The target was beta-L-arabinobiosidase (HypBA2) from Bifidobacterium longum subsp. longum, possibly a single domain of it: TNVDSASKSTTNVAKDADVTGTTYAEKDTNYPAKNAVDGKTVMESFWGTKGSENKTDTLNIKFKDGKQKIDDIRLYFYQSSSSQTISGYAEPANYKLEYQKDDGTWAPIADQVRTPNYAGANYNRIQFTPVETTTIRVTFTPQAGMAVGVKEIEAYNT

The starting binder was an antibody Fv: VH: QVQLVQSGAEVKKPGASVKVSCKAFGYTFTGHYLHWVRQAPGQGLEWVGWINPNSGDTNYAQKFQGRVTMTRDTSISTAYMELSRLRSDDTAVYYCARVPWGYDAFDIWGQGTMVTVSS VL: DIQMTQSPSSVSASVGDRVTIACRASESISSYLNWYQQRPGKAPQLLIYAASRLQSGVPSRFSGSGSGTDFTLTINSLQPEDFATYYCQQSWYYPWTFGGGTKLEIK

Computed backbone of the complex, before any changes:
């Protein structure tokens, strides 16, 4: 296990990723896509889709250090509450996780175990058969009448 | 073994309702969405909707909105689809099917329930 | 709604033949395209998911390819049990929709 443990990483490879290609990244000037990869899960640091006319919006994550092996994604959603001044956000109705293959096409991340097994209001852990890729993306379908806020997406090789 | 077992065939008159059951075996019932798909005789497949057995949330195809109700009883691992105000063009085999996370495909199907609507 | 156009509607072939079935989506569905086999009087069975991945227990003579809008199911060296109806289906966006089916008949 020590040799295998030495090859495993506690490093979040999505931190400071290139988010170019994210939809609706620029129309919400206070909640840009870079907030989802800045390593912060605080209330003020999220990517927000409020105002988007898209049926879905996609967060695109190109790892800064190139191709990575990952098997564990963590998603942290922002949700509005009565104690907060930022309204109109709730966890998505659903989300789809994809990785980019070497030929540039996208494939679903298969064999997922989600904890919780629905889109949890704050923290979501998704474990899966490892993939090697430069880029992941997540496509969010919002709940009716709500927008999606992503405080952070993290990716690990555990 | 993983399987979905549906209730038996039904013959109904126009205007009546039908309720089809789908009992799950061999997996955690609340861990996967359950969908309903129908097939009219000699025709292709048509998606009716889904239920999340954990929360009870549903999503129906617009064509069935207002006439279909999907429910479940988690204590007996059983889902139900009720279709009201039946018409002759509702005659079809109705399937329940399981969808695992990730690739979103119907990996396990029930055997089907024939519903015949005739005057 | 995403329309799925499947062709041909039927094909007549012999044991040992190679058959290709096409499926086109009206808008991009990424790789969320599934293929099912349905024998007469039976429920459909999953063959291919995520455009190209073989379901457990499905013979390797079946293969799928494509992404975006254009997809293909290929059956190499047809066997007697392969004579059935085949459906493609997209799972990218609700409502989930099926192609019209391809009936594969013995020549």
């Amino acid at each position: 296990t020590n040799v295998d443990s030495a090859s495993k990483s506690t490093t979040n490879v999505a931190k400071d990723a290139d988010v170019t290609g994210t939809t609706y990244a620029e129309k919400d000037t206070n909640y840009p896509a870079k907030n989802a990869v800045d390593g912060k899960t605080v209330m003020e640091s999220f990517w927000g889709t409020k105002g988007s006319e898209n049926k879905t919006d996609t967060l695109n994550i190109k790892f800064k250090d190139g191709k990575q092996k990952i098997d564990d994604i963590r998603l942290y959603f922002y949700q509005s509450s009565s104690s907060q001044t930022i309204s109109g956000y709730a966890e998505p109705a659903n989300y789809k996780l994809e990785y980019q293959k070497d030929d540039g096409t996208w494939a679903p991340i298969a064999d997922q175990v989600r904890t919780p097994n629905y889109a949890g209001a704050n923290y979501n852990r998704i474990q899966f058969t490892p993939v090697e890729t430069t880029t992941i993306r997540v496509t969010f379908t919002p709940q009716a009448g709500m927008a999606v806020g992503v405080k952070e997406i993290e990716a690990y090789n555990t | 073994q993983v399987q979905l077992v549906q209730s038996g065939a039904e013959v109904k008159k126009p205007g009546a309702s039908v309720k089809v059951s789908c009992k799950a075996f061999g997996y955690t019932f609340t861990g996967h969405y359950l969908h309903w798909v129908r097939q009219a005789p000699g025709q292709g497949l048509e998606w009716v909707g889904w239920i999340n057995p954990n929360s009870g949330d549903t999503n129906y195809a617009q064509k069935f909105q207002g006439r279909v109700t999907m429910t479940r009883d988690t204590s007996i691992s059983t889902a139900y689809m009720e279709l009201s105000r039946l018409r002759s063009d509702d005659t079809a085999v109705y399937y329940c099917a399981r969808v695992p996370w990730g690739y979103d495909a119907f990996d396990i199907w029930g055997q089907g329930t024939m519903v015949t609507v005739s005057s | 709604d995403i329309q799925m156009t499947q062709s041909p509607s039927s094909v007549s072939a012999s044991v040992g033949d190679r058959v290709t079935i096409a499926c086109r989506a009206s808008e991009s569905i990424s790789s969320y395209l599934n293929w099912y086999q349905q024998r007469p009087g039976k429920a459909p069975q999953l063959l291919i998911y995520a455009a190209s991945r073989l379901q457990s227990g499905v013979p390797s003579r079946f293969s799928g390819s494509g992404s975006g809008t254009d997809f293909t199911l290929t059956i190499n060296s047809l066997q007697p049990e392969d004579f059935a109806t085949y459906y493609c289906q997209q799972s990218w966006y609700y409502p989930w929709t099926f192609g019209g089916g391809t009936k594969l008949e013995i020549k």

Numbering is sequential along each chain shown. Binder residues carry the prefix H: (heavy) or L: (light), and target residues have none. All structures and outcomes here are unverified predictions from a structural model, not measurements.

The site combined strands, bearing Ala93, Asn94, Lys96, Glu98, Pro108, Arg114 and Thr139, with loops, bearing Lys55, Ile109 through Gln112, Asn117 and Tyr118. At the start, the light chain covered Lys96, Glu98 and Pro108, while the heavy chain's third binding loop, CDR-H3, lay against Ala110, Gln112 and Arg114. Each mutant was made from and compared with the best design so far, called the reference.

The first mutant changed H:proline 100 to arginine in CDR-H3 and L:tryptophan 96 to tyrosine in CDR-L3. Neither original residue touched the target consistently. For predicted binding, the pair was about neutral, and it was not kept. H:Arg100 found no partner, and L:Tyr96 only grazed Asn94 and Lys96. The binder shifted, gaining heavy-chain contacts with Ala93 and Tyr118 and losing light-chain contacts with Trp106 and Pro108, a trade that may have evened out.

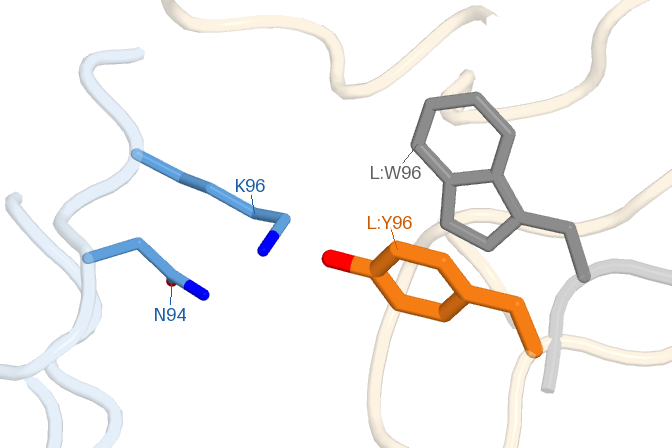
L:tryptophan 96 to tyrosine is shown near Asn94 and Lys96, with the old side chain gray, the new one orange and target residues blue. Throughout, dashed lines are the polar contacts of just the one model drawn; only those that persist from model to model count as bonds in the text.

Next came H:histidine 32 to tyrosine in CDR-H1 and H:glycine 102 to alanine in CDR-H3. The histidine had no lasting contact, and the glycine brushed Pro108, Ile109 and Gln112. With these tried, binding held roughly steady, per the model, and the reference stood. H:Tyr32 stayed unengaged, while H:Ala102 rested against Gln112. Again, heavy-chain gains may have been offset by light-chain losses at Trp106 and Pro108.

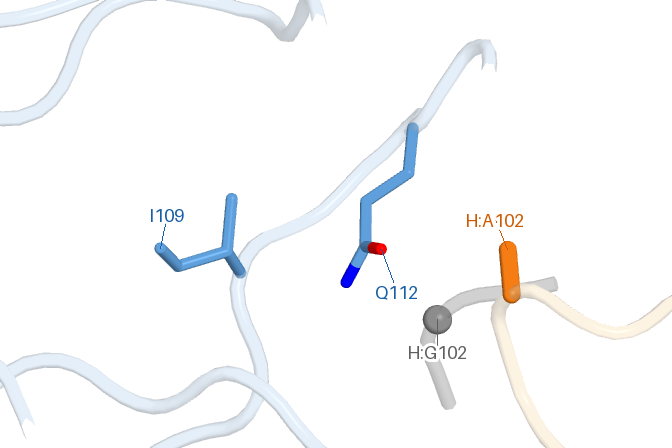
H:glycine 102 to alanine is shown with Ile109 and Gln112.

Another mutant combined H:aspartate 57 to asparagine in CDR-H2 with H:proline 100 to tyrosine. Neither old residue had a regular partner on the target. Per the model, these replacements probably did not alter affinity much, and they were set aside. H:Asn57 made no stable contact and H:Tyr100 merely skimmed Gln112, leaving the interface much as before.

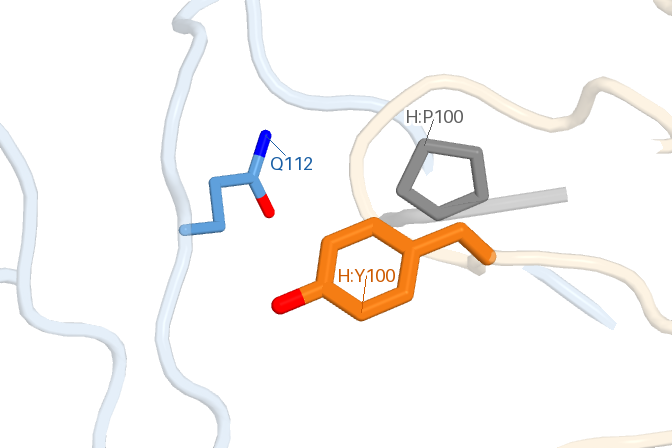
H:proline 100 to tyrosine is shown beside Gln112.

The next replacements were H:tryptophan 101 to histidine, H:glycine 102 to alanine and, in CDR-L3, L:tyrosine 93 to threonine. The tryptophan had leaned on Gln112 and Arg114, the glycine had brushed Gln112 and its surroundings, and the tyrosine had covered Lys55 and Thr56. Under these changes, predicted binding was better, and this mutant became the reference.

H:His101 lay against Asn117 and Tyr118, H:Ala102 took over the contact with Gln112, and L:Thr93 kept only a light touch on Lys55. The CDR-H1 backbone also gained hydrogen bonds to Asn117 and Tyr118. A smaller ring at H:101 may have let that target loop settle closer, although no single replacement could be credited.

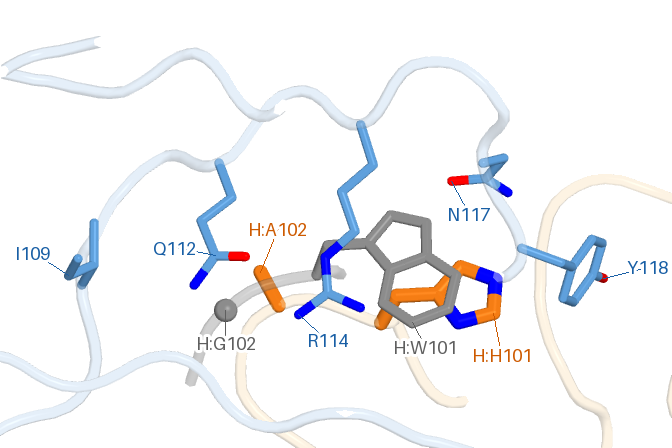
H:tryptophan 101 to histidine and H:glycine 102 to alanine are shown with Ile109, Gln112, Arg114, Asn117 and Tyr118.

H:histidine 101 to aspartate was then paired with L:serine 31 to methionine in CDR-L1. The histidine had rested on Asn117 and Tyr118, while the serine had touched Pro108 and hydrogen-bonded to the Trp106 backbone. For modelled binding, the pair was strongly detrimental, and it was dropped.

H:Asp101 formed a salt bridge with Arg114, and L:Met31 lay on Ala107 and Pro108 without the serine's hydrogen bond. CDR-H1 lost hydrogen bonds to Tyr118 and Ala93, and H:Asp57 came near the similarly charged Glu91. These costs plausibly outweighed the salt bridge, which often earns little at a surface because both charges must shed water.

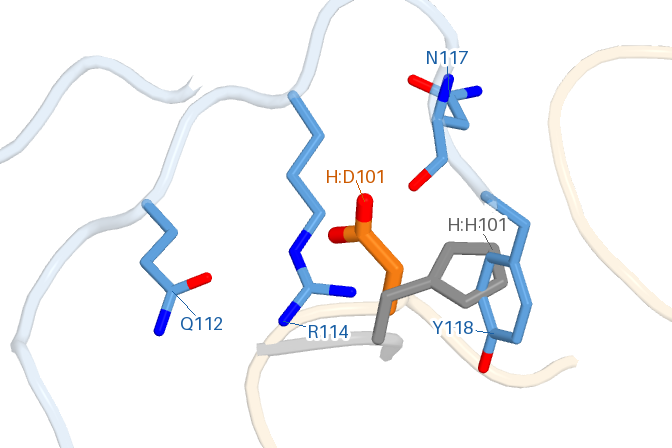
H:histidine 101 to aspartate is shown among Gln112, Arg114, Asn117 and Tyr118.

A broader mutant carried H:aspartate 57 to asparagine, H:proline 100 to tyrosine, H:histidine 101 to tryptophan, H:alanine 102 to glycine and L:tryptophan 96 to tyrosine. Of the old residues, only the histidine (on Asn117 and Tyr118) and the alanine (on Gln112) had been engaged. With this set tried, binding rose slightly, per the model, making it the new reference.

H:Asn57 now hydrogen-bonded to Gln143, and H:Trp101 met Asn117. H:Gly102 and L:Tyr96 made only glancing contacts, and H:Tyr100 made none that lasted. H:Tyr103 gained a hydrogen bond to the Ile109 backbone, but the CDR-H1 backbone let go of Tyr118. The small net gain could have hidden both helpful and harmful replacements.

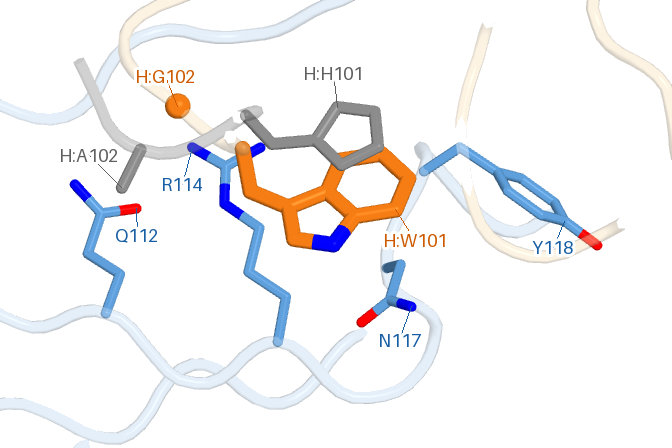
H:histidine 101 to tryptophan and H:alanine 102 to glycine are shown with Gln112, Arg114, Asn117 and Tyr118.

Then came H:glycine 31 to serine, H:histidine 32 to tyrosine and H:tryptophan 101 to histidine. All the old residues had met Asn117: the glycine by a backbone hydrogen bond, the histidine faintly and the tryptophan by packing. Per the model, the combination probably lowered affinity, and it was not retained. H:Ser31 kept the backbone bond, and H:Tyr32 and H:His101 both hydrogen-bonded to Asn117. Across the interface, however, L:Trp92 lost its bond to Lys96 and its contact with Thr139. A closer fit on one side may have loosened the other.

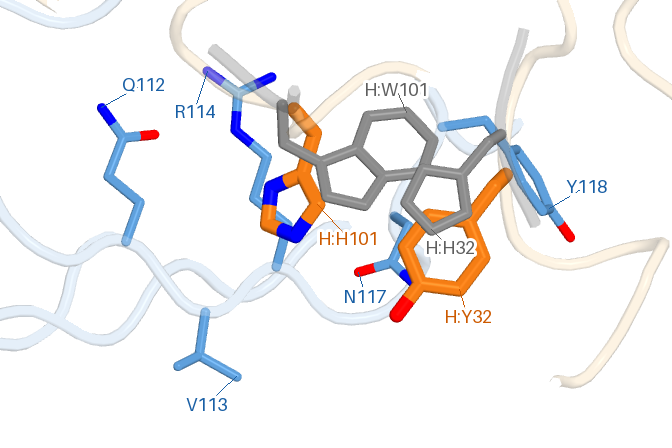
H:tryptophan 101 to histidine and H:histidine 32 to tyrosine are shown with Gln112, Val113, Arg114, Asn117 and Tyr118.

The following mutant changed H:tryptophan 101 to asparagine, H:aspartate 104 to histidine and, in CDR-L2, L:arginine 53 to methionine. The tryptophan had lain against Asn117, the aspartate had grazed Asn94, and the arginine had formed a salt bridge with Asp111. Under these replacements, predicted binding was far worse, and the reference stayed. The model could not place the binder reliably, so its new contacts could not be interpreted. Losing a large ring and a charge pair together was a possible cause.

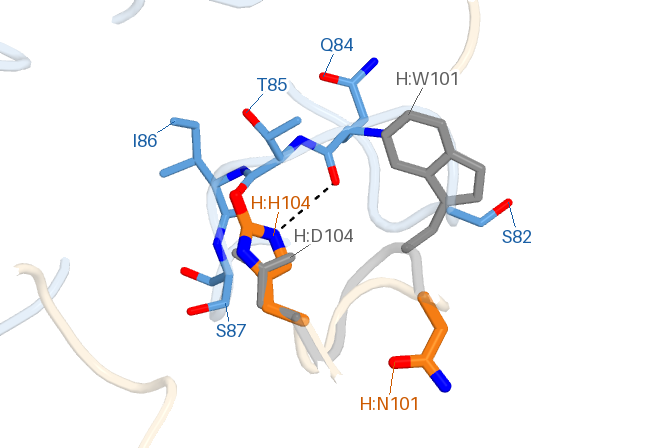
H:aspartate 104 to histidine and H:tryptophan 101 to asparagine are shown near Ser82, Gln84, Thr85, Ile86 and Ser87, with the old binder overlaid on the new pose.

H:histidine 32 to tyrosine was next combined with H:tyrosine 100 to tryptophan. The histidine had just reached Asn117, and the tyrosine had no consistent contact. For expected binding, the pair was essentially neutral, and it was left behind. The new residues behaved much like the old ones, which probably explained the result, although L:Tyr32 gained a hydrogen bond to the Leu97 backbone.

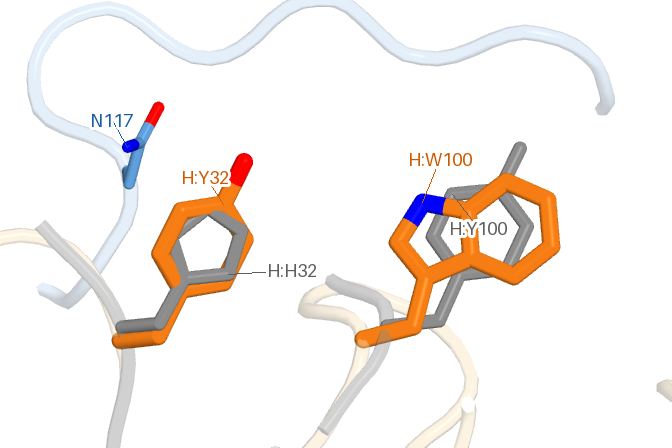
H:histidine 32 to tyrosine and H:tyrosine 100 to tryptophan are shown with Asn117.

Within CDR-H3, another mutant changed H:tyrosine 100 to tryptophan, H:tryptophan 101 to histidine and H:glycine 102 to alanine. The tyrosine had been unengaged, the tryptophan had met Asn117, and the glycine had brushed Lys96, Gln112 and Arg114. With these tried, binding rose, per the model, and the mutant became the reference.

H:His101 lay against Asn117 and Tyr118 and made a backbone hydrogen bond to Arg114. H:Ala102 fitted against Gln112 and Arg114, while H:Trp100 only skimmed Gln112. H:Thr30 bonded to Tyr118 and H:His32 to Asn117, though H:Asn54 released Tyr118. Histidine and alanine had again arrived together in an improved mutant, suggesting that a compact polar ring and an adjacent methyl group suited this surface.

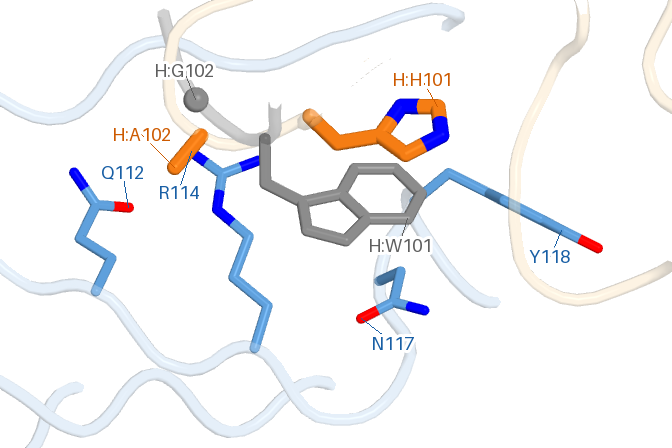
H:tryptophan 101 to histidine and H:glycine 102 to alanine are shown against Gln112, Arg114, Asn117 and Tyr118.

In the light chain, L:tyrosine 32 to tryptophan was paired with L:serine 91 to tyrosine. The old tyrosine had spanned Lys96, Glu98 and Pro108 and hydrogen-bonded to the Leu97 backbone, while the serine's backbone had bonded to Lys96. Per the model, the pair probably lowered affinity, and it was discarded. L:Trp32 covered the same residues but lost the Leu97 bond, and L:Tyr91 kept its backbone bond while pressing on Lys96. The added bulk may have displaced CDR-L3, since L:Trp92 and L:Tyr94 lost their backbone bonds to Lys96 and Lys55, respectively.

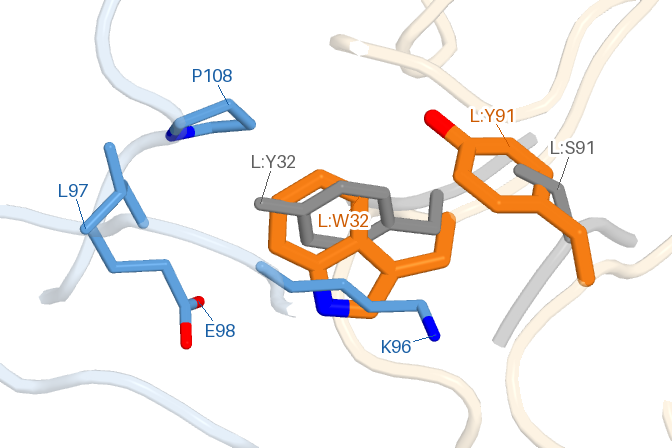
L:tyrosine 32 to tryptophan and L:serine 91 to tyrosine are shown with Lys96, Leu97, Glu98 and Pro108.

L:tryptophan 92 to tyrosine was tested alone. The tryptophan had rested on Lys96 and Thr139, with a backbone hydrogen bond to the lysine. Under this replacement, predicted binding was largely unaffected, and the tryptophan stayed. L:Tyr92 preserved the interactions with Lys96 but not Thr139, suggesting that the larger ring's extra reach mattered little.

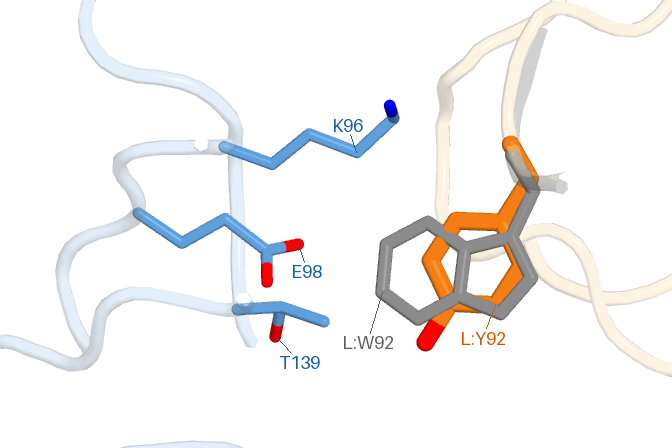
L:tryptophan 92 to tyrosine is shown with Lys96, Glu98 and Thr139.

H:histidine 32 to tyrosine then accompanied H:valine 99 to isoleucine in CDR-H3. The histidine had hydrogen-bonded to Asn117, and the valine had no stable target contact. For computed binding, the pair was close to neutral, and it was not adopted. H:Tyr32 bonded to Asn117 and also leaned on it, H:Ile99 stayed unengaged, and L:Trp92 lost its backbone bond to Lys96. Tyrosine apparently could stand in for histidine here.

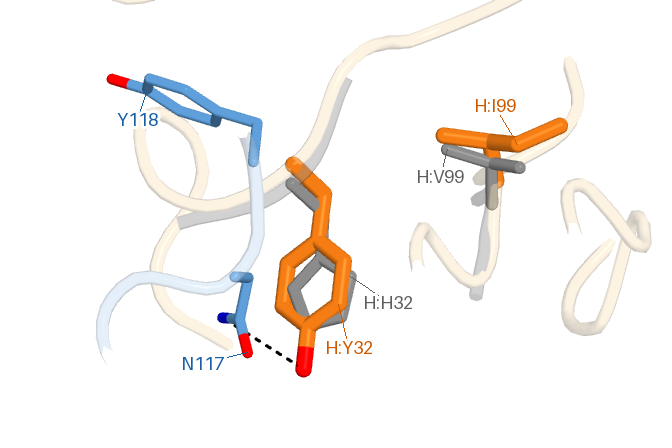
H:histidine 32 to tyrosine and H:valine 99 to isoleucine are shown with Asn117 and Tyr118.

H:histidine 32 to tyrosine was also paired with H:histidine 101 to tyrosine. The former histidine had bonded to Asn117, while the latter had contacted Asn117 and Tyr118 and, through its backbone, Arg114. With both tried, binding dropped, per the model, and the reference was retained. H:Tyr101 still lay on Asn117 and Tyr118 but lost the Arg114 bond, and H:Tyr32 only grazed Asn117. H:Thr30 and H:Gly31 lost their backbone bonds too, as if the larger rings had wedged CDR-H1 away from the target loop.

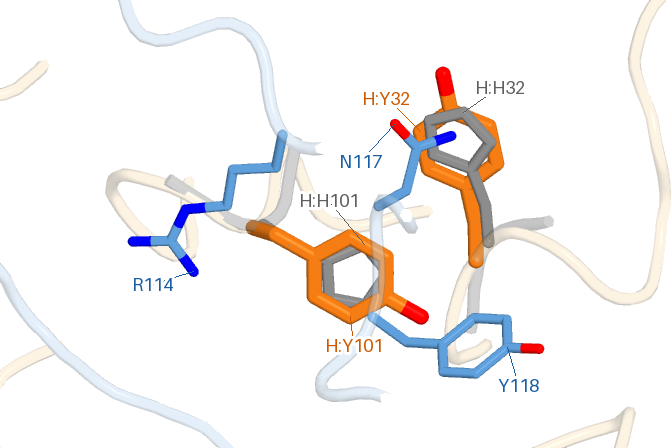
H:histidine 101 to tyrosine and H:histidine 32 to tyrosine are shown with Arg114, Asn117 and Tyr118.

The best design differed from the start by H:Asn57, H:Trp100, H:His101, H:Ala102, L:Thr93 and L:Tyr96. It was predicted to bind far better than the starting Fv, with a confidently modelled interface.

Its sequence was: VH: QVQLVQSGAEVKKPGASVKVSCKAFGYTFTGHYLHWVRQAPGQGLEWVGWINPNSGNTNYAQKFQGRVTMTRDTSISTAYMELSRLRSDDTAVYYCARVWHAYDAFDIWGQGTMVTVSS VL: DIQMTQSPSSVSASVGDRVTIACRASESISSYLNWYQQRPGKAPQLLIYAASRLQSGVPSRFSGSGSGTDFTLTINSLQPEDFATYYCQQSWTYPYTFGGGTKLEIK

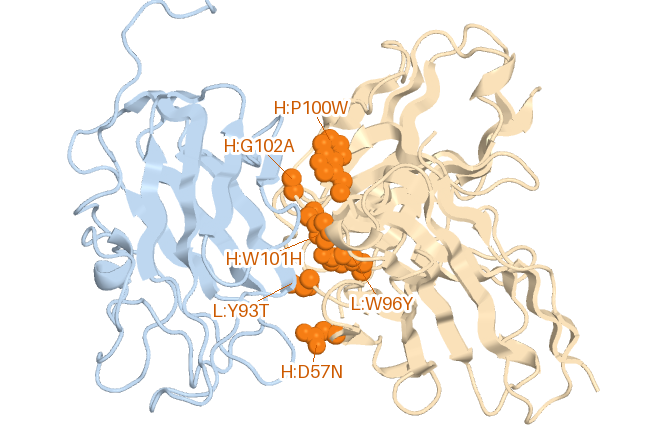
The whole final complex is shown with the target pale blue, the binder pale orange and the side chains that differ from the start as orange spheres.

Around Gln112, Arg114, Asn117 and Tyr118, the predictions favored histidine at H:101 beside alanine at H:102, although the pair was never tested by itself. These compact side chains appeared to leave room for H:Thr30, H:Gly31 and H:His32 to hydrogen-bond to the target loop. Polar side chains supported them: H:Asn52 at Tyr118, H:Asn57 at Gln143 and H:Tyr103 along the backbone of Ile109, Asp111 and Gln112. H:100 made little contact and seemed permissive.

Around Lys96, Glu98 and Pro108, the predictions favored keeping tyrosine at L:32, small serines at L:30, L:31 and L:91, and an aromatic ring at L:92, with L:Tyr94 reaching Lys55, Asn94 and Thr141. They argued against enlarging L:32 and L:91 together, and against the combinations that put aspartate, asparagine or tyrosine at H:101. Overall, they favored side chains that let both chains keep their backbone hydrogen bonds over extra bulk or a new salt bridge gained at the expense of those bonds.